The site on ribosomal protein uL23 from Chloroflexota posed a mixed chemical problem: hydrophobic side chains were spread across strands, loops and helices, with charged residues among them. A binder had to cover that nonpolar surface while accommodating its polar neighbours.

Target sequence: MTAISLHDVLLRPVISEKSMAETERGNYTFAVRRDANKFEIKAAVEGAFKVTVLDVRVQSVKPKQKRRGRRTPGIVPGWRKAVVSIAPGQKIELFEAV

Starting design, a helical minibinder of 90 residues: HEERRLQLEQEVGFNMVLLKFLARKMPEVARPYREAVRVVARLKSGSASGAELLRSMRRIMRRYPGMPPEVVDYLRAIYRNIRALVELEQ

This is the structural model for those sequences.
């Protein structure tokens, strides 16, 4: 039986005014591996944070092209965003838990 | 500045959770994890200067050179974020 690798699925938390406001509704936003499916994301969040995940919504964030300047021109790669809803009364703590 | 500080702090916490997970699966990760916990605790309490925190993180990475790549990556990410937090204080 293949174990789901939590550190390969969840890449980083996404922190913004919008995402922080969503945490008050039990919704948490992560950058995830490009090919991660909802089952893998649910399992990774539940395993890493010991919460119950009710829903996972995924979307692709499109790559951006950088403007030329003193630095080499390039593309900011696209990435995949997951918004994870957890059971009422639960919360995910990161820096606070350390 | 507030949003940036929060992003940096939450990323430190996130990488510490991943290190904790690896430390439970791989006994050789337990020592560097515990040492990193102490560094982050001092960051949270404000009991150490930025320079002291960065030296401590470099010492951890130097002391354990044969760690799996993902452990090294998480320690380096924590170091970079502490450095960025110190720079925000200027």
């Amino acid at each position: 039986m293949t174990a789901i690798s939590l550190h390969d699925v969840l890449l980083r938390p996404v922190i913004s005014e919008k995402s922080m406001a969503e945490t008050e509704r039990g919704n948490y936003t992560f950058a995830v591996r490009r090919d991660a499916n909802k089952f893998e994301i649910k399992a990774a969040v539940e395993g890493a944070f010991k919460v119950t995940v009710l829903d996972v919504r995924v979307q692709s964030v499109k790559p951006k092209q950088k403007r030329r300047g003193r630095r080499t021109p390039g593309i900011v790669p696209g990435w995949r965003k997951a918004v994870v809803s957890i059971a009422p009364g639960q919360k995910i703590e990161l820096f606070e838990a350390v | 500045h507030e949003e940036r500080r929060l992003q940096l702090e939450q990323e430190v916490g996130f990488n510490m959770v991943l290190l904790k997970f690896l430390a439970r699966k791989m006994p050789e990760v337990a020592r560097p994890y515990r040492e990193a916990v102490r560094v982050v605790a001092r960051l949270k309490s404000g009991s150490a200067s930025g320079a002291e925190l960065l030296r401590s993180m470099r010492r951890i990475m130097r002391r354990y050179p044969g760690m799996p790549p993902e452990v090294v990556d998480y320690l380096r990410a924590i170091y970079r974020n502490i450095r960025a937090l110190v720079e925000l204080e200027q």

The binder's first helix ran along the site, its second met the target's C-terminal end around F95 and V98, and its fourth reached target H7. All structures and binding outcomes here came from computation, and none was measured. Each mutant was made from and compared with the parent, the best design up to that point. Mutated positions always belonged to the binder.

## Mutant 1

Q10→F and F14→W enlarged neighbouring side chains on helix 1. Q10 had rested against target I15 and L94, while F14 had sat among target L10, L11, R12, P13, F30, F49 and L94. Predicted binding was greatly reduced, and the binder could not be placed reliably. Crowding was a plausible cause, though the two mutations were not separated here.

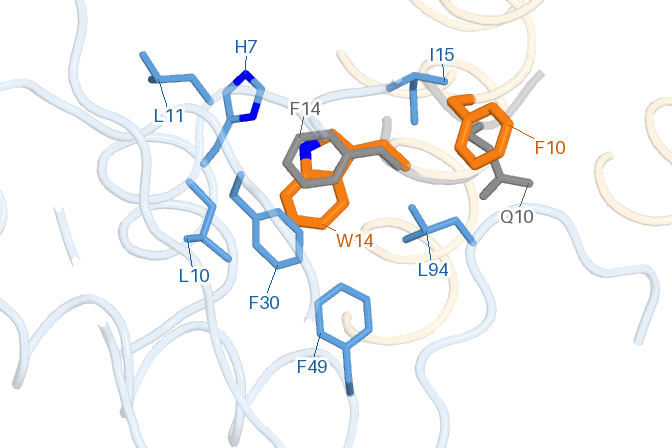
Q10→F and F14→W near target I15, F30, F49 and L94, with old side chains gray, new ones orange and target residues blue. These views use one predicted model apiece and draw its polar contacts as dashes; the text goes by what most predictions agree on, which may be fewer bonds.

## Mutant 2

E3→L removed an acid from the start of helix 1, where it had touched target S16 and hydrogen-bonded to the backbone of target E17, close to that residue's negative charge. Predicted binding was improved, and this mutant became the parent. L3 kept the contact with target S16, although binder Q7 lost its hydrogen bond to the target P13 backbone. Relief of charge repulsion probably outweighed the lost bonds.

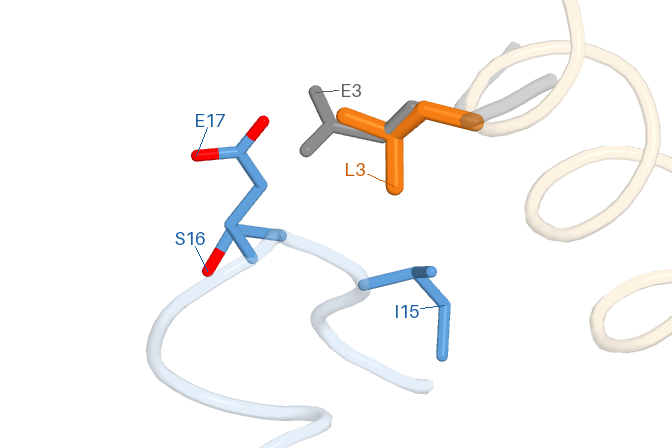
E3→L beside target I15, S16 and E17.

## Mutant 3

L6→P, Q7→R and F14→W all fell on helix 1. L6 had touched target I15 and M20, Q7 target I15, and F14 the pocket around target F30 and F49. Predicted binding was sharply reduced. The binder shifted: W14 lay against target I15, S16, E17 and M20, R7 formed a salt bridge with target E17, and P6 had no lasting contact. Proline may have distorted the helix, and tryptophan may have been too large for the pocket.

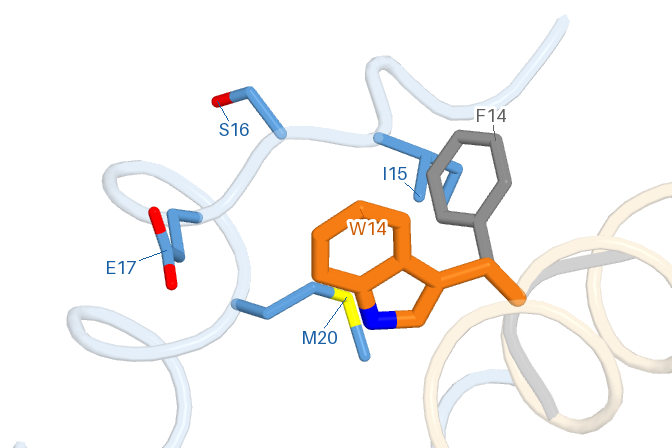
F14→W near target I15, S16, E17 and M20, with the parent overlaid on the mutant.

## Mutant 4

Q10→F alone replaced the glutamine lying against target I15 and L94. The result was a large reduction in predicted binding. F10 kept both partners and reached target M20, but binder L6 lost target I15 and M20, and binder K44 lost its bond to the target V98 backbone. The ring seemed to gain its place at a neighbour's expense.

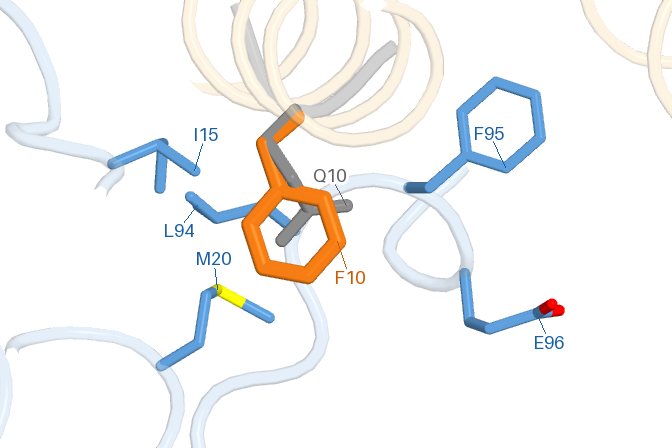
Q10→F among target I15, M20 and L94.

## Mutant 5

F21→A trimmed a helix 1 ring that had touched target L6, while P65→R altered a loop residue with no lasting target contact. Predicted binding improved, and both mutations were carried forward. A21 only grazed target H7 and A48, and R65 stayed off the interface. Less bulk at position 21 may have let the helix settle, but an indirect effect of the loop was also possible.

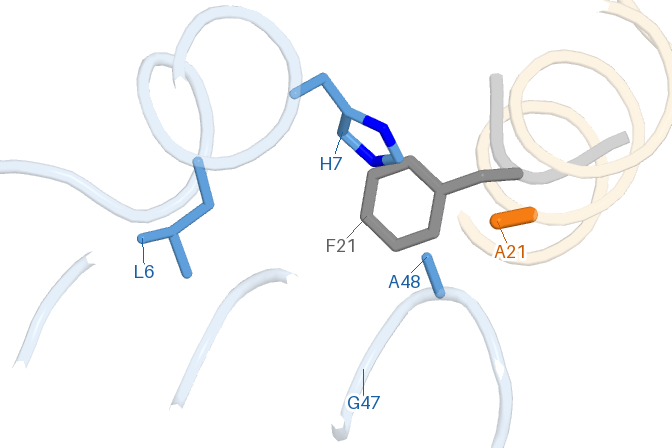
F21→A near target L6, H7 and A48.

## Mutant 6

Q10→L, F14→M and L18→W changed successive turns of helix 1. Q10 had met target I15 and L94, F14 had filled its pocket, and L18 had brushed target H7, L10 and A48. Predicted binding was greatly reduced, with no dependable arrangement of the complex. All three replacements were hydrophobic, which suggested that this face also needed a close match in shape.

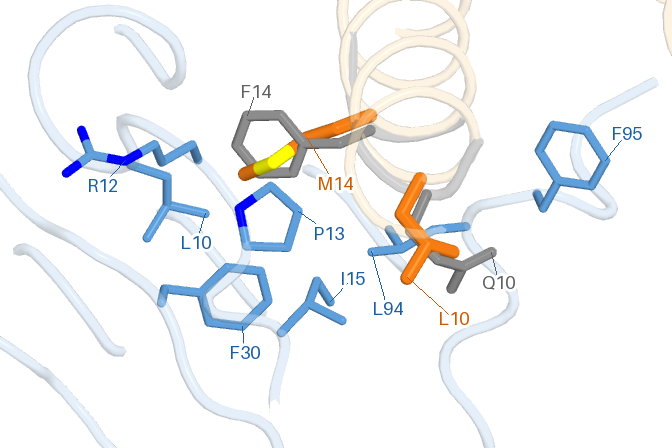
F14→M and Q10→L near target P13, I15, F30 and L94.

## Mutant 7

G13→L and A21→Q on helix 1 accompanied E70→Y on helix 4. G13 had skimmed target L94, F95 and V98, A21 had grazed target H7 and A48, and E70 had lacked a steady partner. Predicted binding was much reduced. L13 pressed on the same three residues, Q21 met target A48 and Y70 met target H7. However, binder E9 and V12 lost target F95, and binder V40 lost target V98, so the leucine may have acted as a wedge.

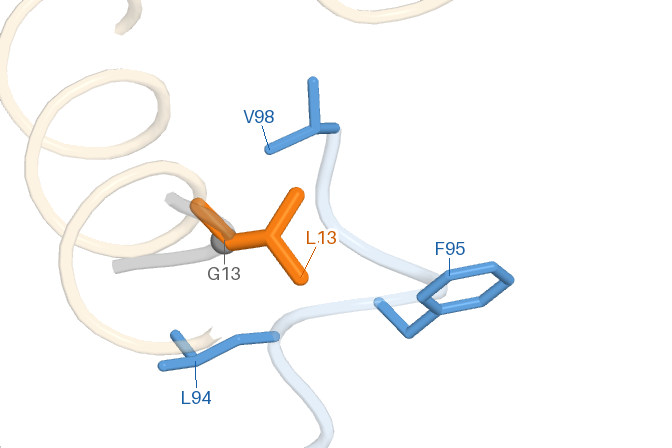
G13→L facing target L94, F95 and V98.

## Mutant 8

V12→M, V17→M and L22→H replaced helix 1 residues that had touched target F95, F49 and H7, respectively. Together they strongly reduced predicted binding. The methionines kept their partners, but H22 made no lasting contact, binder L43 lost target F95, and binder K44 lost its bond to target V98. The longer chain at position 12 may have displaced helix 2 from the target's tail.

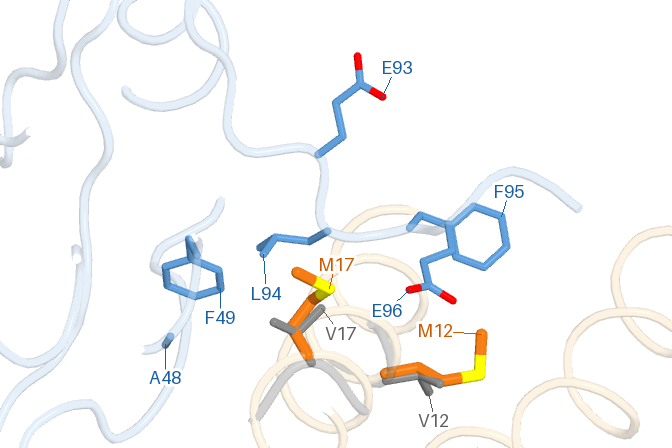
V12→M and V17→M near target F49, L94 and F95.

## Mutant 9

Q10→R and L18→E put charges on helix 1, and R62→E reversed one on helix 3. Q10 had touched target I15 and L94, L18 had brushed target H7, L10 and A48, and R62 had lain off the interface. Predicted binding was severely reduced, and no reliable placement emerged. The cost of burying charge against nonpolar surface was one possible reason.

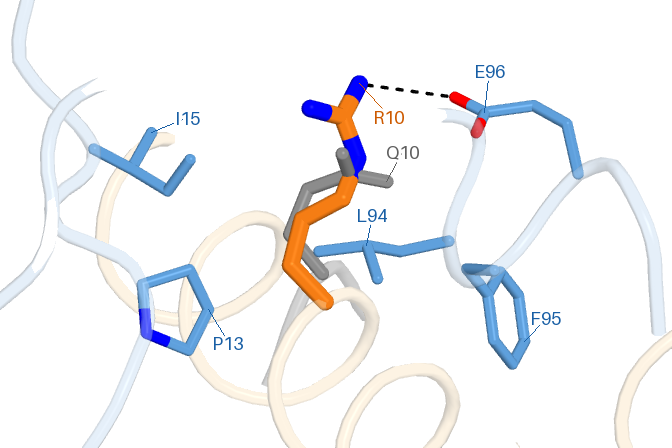
Q10→R near target P13, I15 and L94.

## Mutant 10

V12→G and L22→T shrank the helix 1 side chains that had met target F95 and H7, respectively. Predicted binding was greatly reduced, leaving the binder's position uncertain. Both replacements offered less nonpolar surface and neither favors a helix, so packing or folding could have suffered.

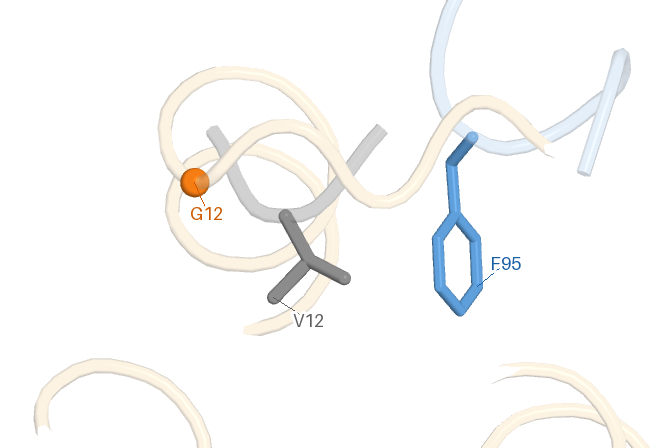
V12→G beside target F95, with the mutant overlaid on the parent.

## Mutant 11

F14→E alone exchanged the ring surrounded by target L10, L11, R12, P13, F30, F49 and L94 for an acid. This reduced predicted binding sharply, and the complex had no well-defined arrangement. A carboxylate probably could neither fill the largely nonpolar pocket nor repay the cost of shedding water, even with target R12 nearby.

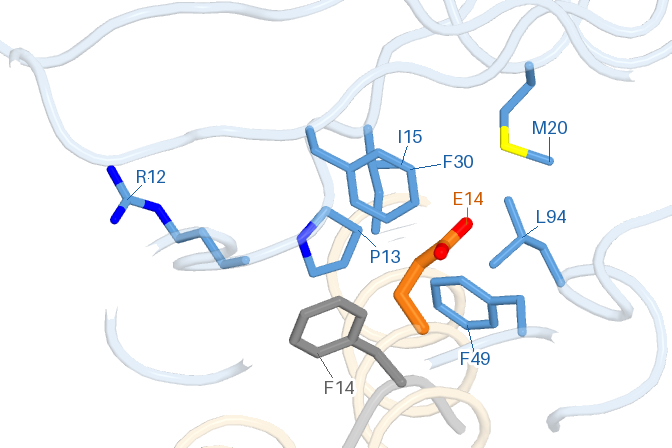
F14→E near target R12, P13, F30 and F49.

## Mutant 12

E9→G on helix 1 and K44→Y on helix 2 replaced residues that had flanked target F95. K44 had also hydrogen-bonded to the backbone of target F95 and V98. Predicted binding was heavily reduced, and new contacts could not be assigned with confidence. Losing the lysine may have released the target's tail, while glycine may have loosened helix 1.

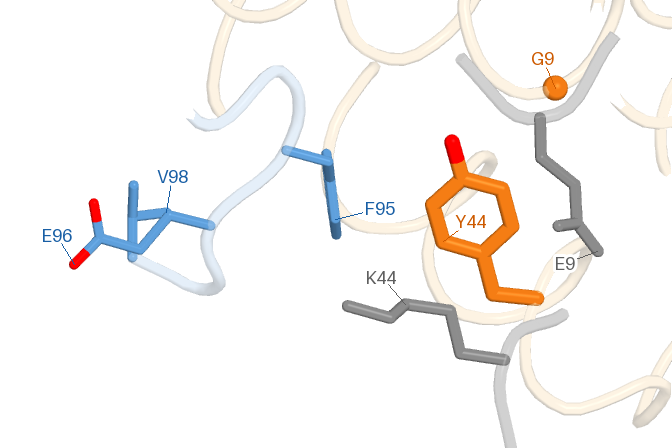
E9→G and K44→Y around target F95, E96 and V98.

## Mutant 13

L22→F changed a helix 1 contact with target H7, and L43→Q a helix 2 contact with target F95. Predicted binding was reduced. F22 still lay against target H7, whereas Q43 scarcely reached target F95. Thinner hydrophobic cover on that ring seemed the likelier cause, although neither mutation was tested alone.

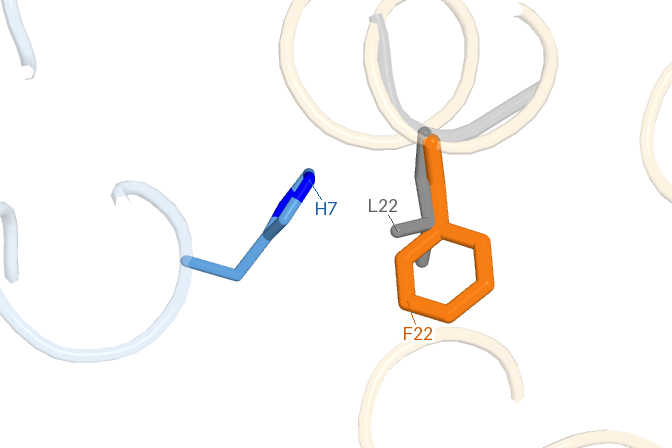
L22→F beside target H7.

## Mutant 14

L6→F and R24→E on helix 1 were combined with L43→Y on helix 2. L6 had touched target I15 and M20, R24 had sat near the like-charged target K50, and L43 had met target F95. Predicted binding was essentially unchanged, so the parent was retained. Both aromatics kept the leucines' partners, and E24 formed a salt bridge with target K50. That pairing may have been worth little in water, or the other mutations may have offset it.

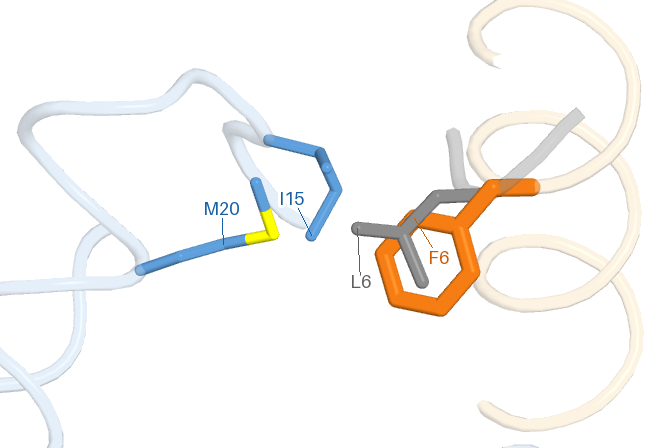
L6→F against target I15 and M20.

## Mutant 15

E2→R, A41→R and E89→A, on helices 1, 2 and 4, changed residues without lasting target contacts. Predicted binding was improved, and all three entered the parent. R41 lightly touched target V98, and binder V40 gained contact with target F95, while R2 and A89 stayed clear. These small changes did not fully explain the gain, and the more positive net charge may have contributed.

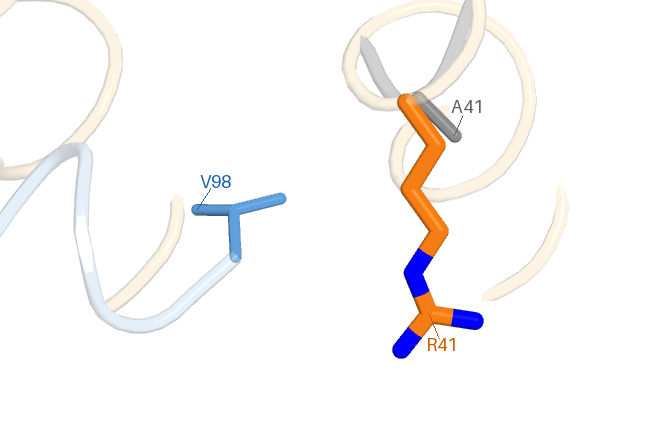
A41→R near target V98.

## Mutant 16

L3→H and R24→Y altered opposite ends of helix 1. L3 had touched target S16, and R24 had hydrogen-bonded to the target G47 backbone, near target K50. The pair reduced predicted binding. H3 gained a hydrogen bond to target E17, but Y24 found no steady partner and binder L6 lost target I15. The new bond apparently did not make up for those losses.

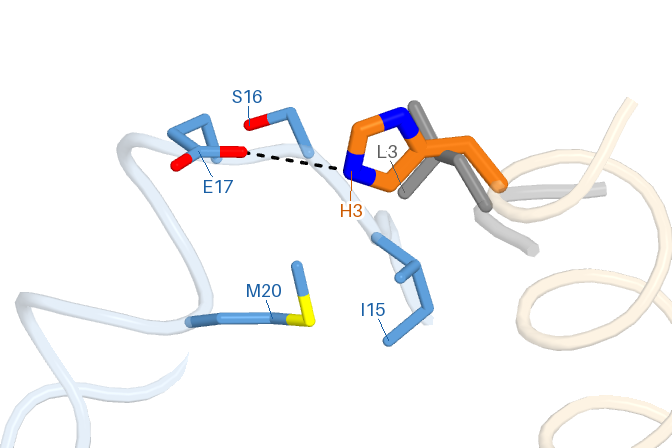
L3→H near target I15, S16 and E17.

## Mutant 17

E9→Y placed an aromatic ring on helix 1 where glutamate had rested on target F95. Predicted binding was about unchanged, and the mutation was not kept. Y9 met the same partner, and binder Q7 regained its bond to the target P13 backbone. The glutamate's methylene groups may already have supplied enough packing.

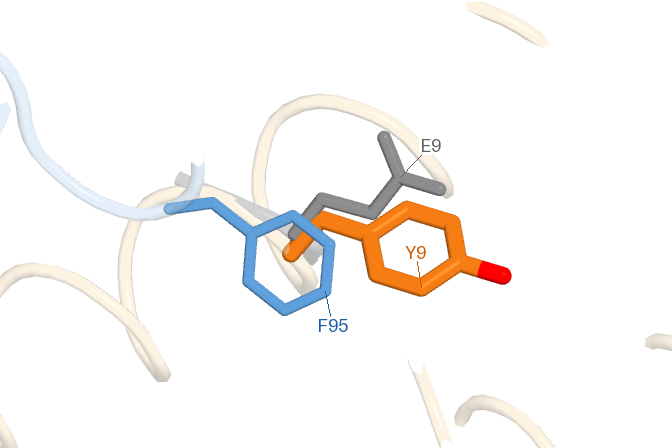
E9→Y beside target F95.

## Mutant 18

V17→Y and A21→V added bulk to helix 1, where V17 had touched target F49 and A21 had grazed target H7 and A48. Predicted binding was reduced. Y17 lay against target A48 and F49 and bonded to the former's backbone, while V21 had no lasting contact. Binder L6, Q10 and R24 lost their links to target I15, L94 and G47, respectively, suggesting that the added bulk had nudged the helix.

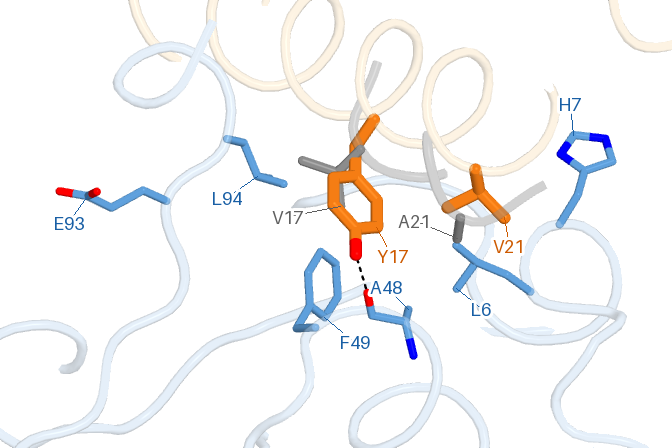
V17→Y and A21→V near target H7, A48 and F49.

## The resulting design

The best design was mutant 15, carrying E2→R, E3→L, F21→A, A41→R, P65→R and E89→A. Its predicted binding was greatly improved over the start, and its interface was modelled with confidence.

Final sequence: HRLRRLQLEQEVGFNMVLLKALARKMPEVARPYREAVRVVRRLKSGSASGAELLRSMRRIMRRYRGMPPEVVDYLRAIYRNIRALVELAQ

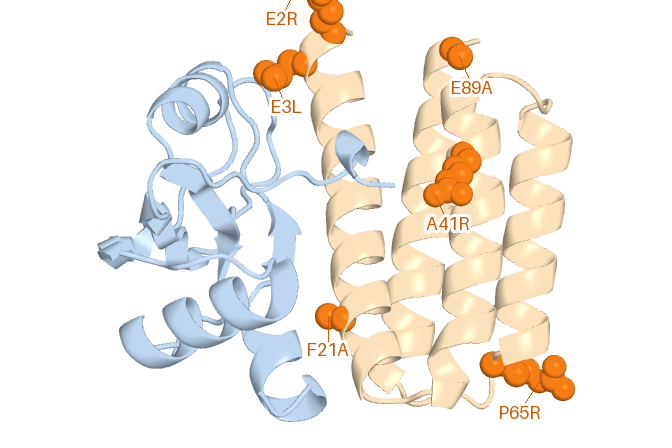
The final complex, with the target pale blue, the binder pale orange and side chains that differ from the start as orange spheres.

## What the predictions favored

The predictions favored phenylalanine at binder position 14, in the pocket around target F30 and F49, with glutamine at 10 against target I15 and L94. An acid at 14 or a phenylalanine at 10 was enough to reduce predicted binding greatly.

Around target F95 and V98, the favored set was nonpolar V12, M16, V40 and L43 on the binder, with K44 bonding to the target backbone and either glutamate or tyrosine at 9. Compact residues at binder positions 13, 17 and 21 were also preferred, as was leucine at 22, although that evidence came from combined mutations.

At the edge, leucine was favored over an acid at binder position 3, near target E17. The changes to avoid were charge in the nonpolar core, probably new glycine or proline in helix 1, and bulk that gained a local contact while pushing neighbouring residues off the target.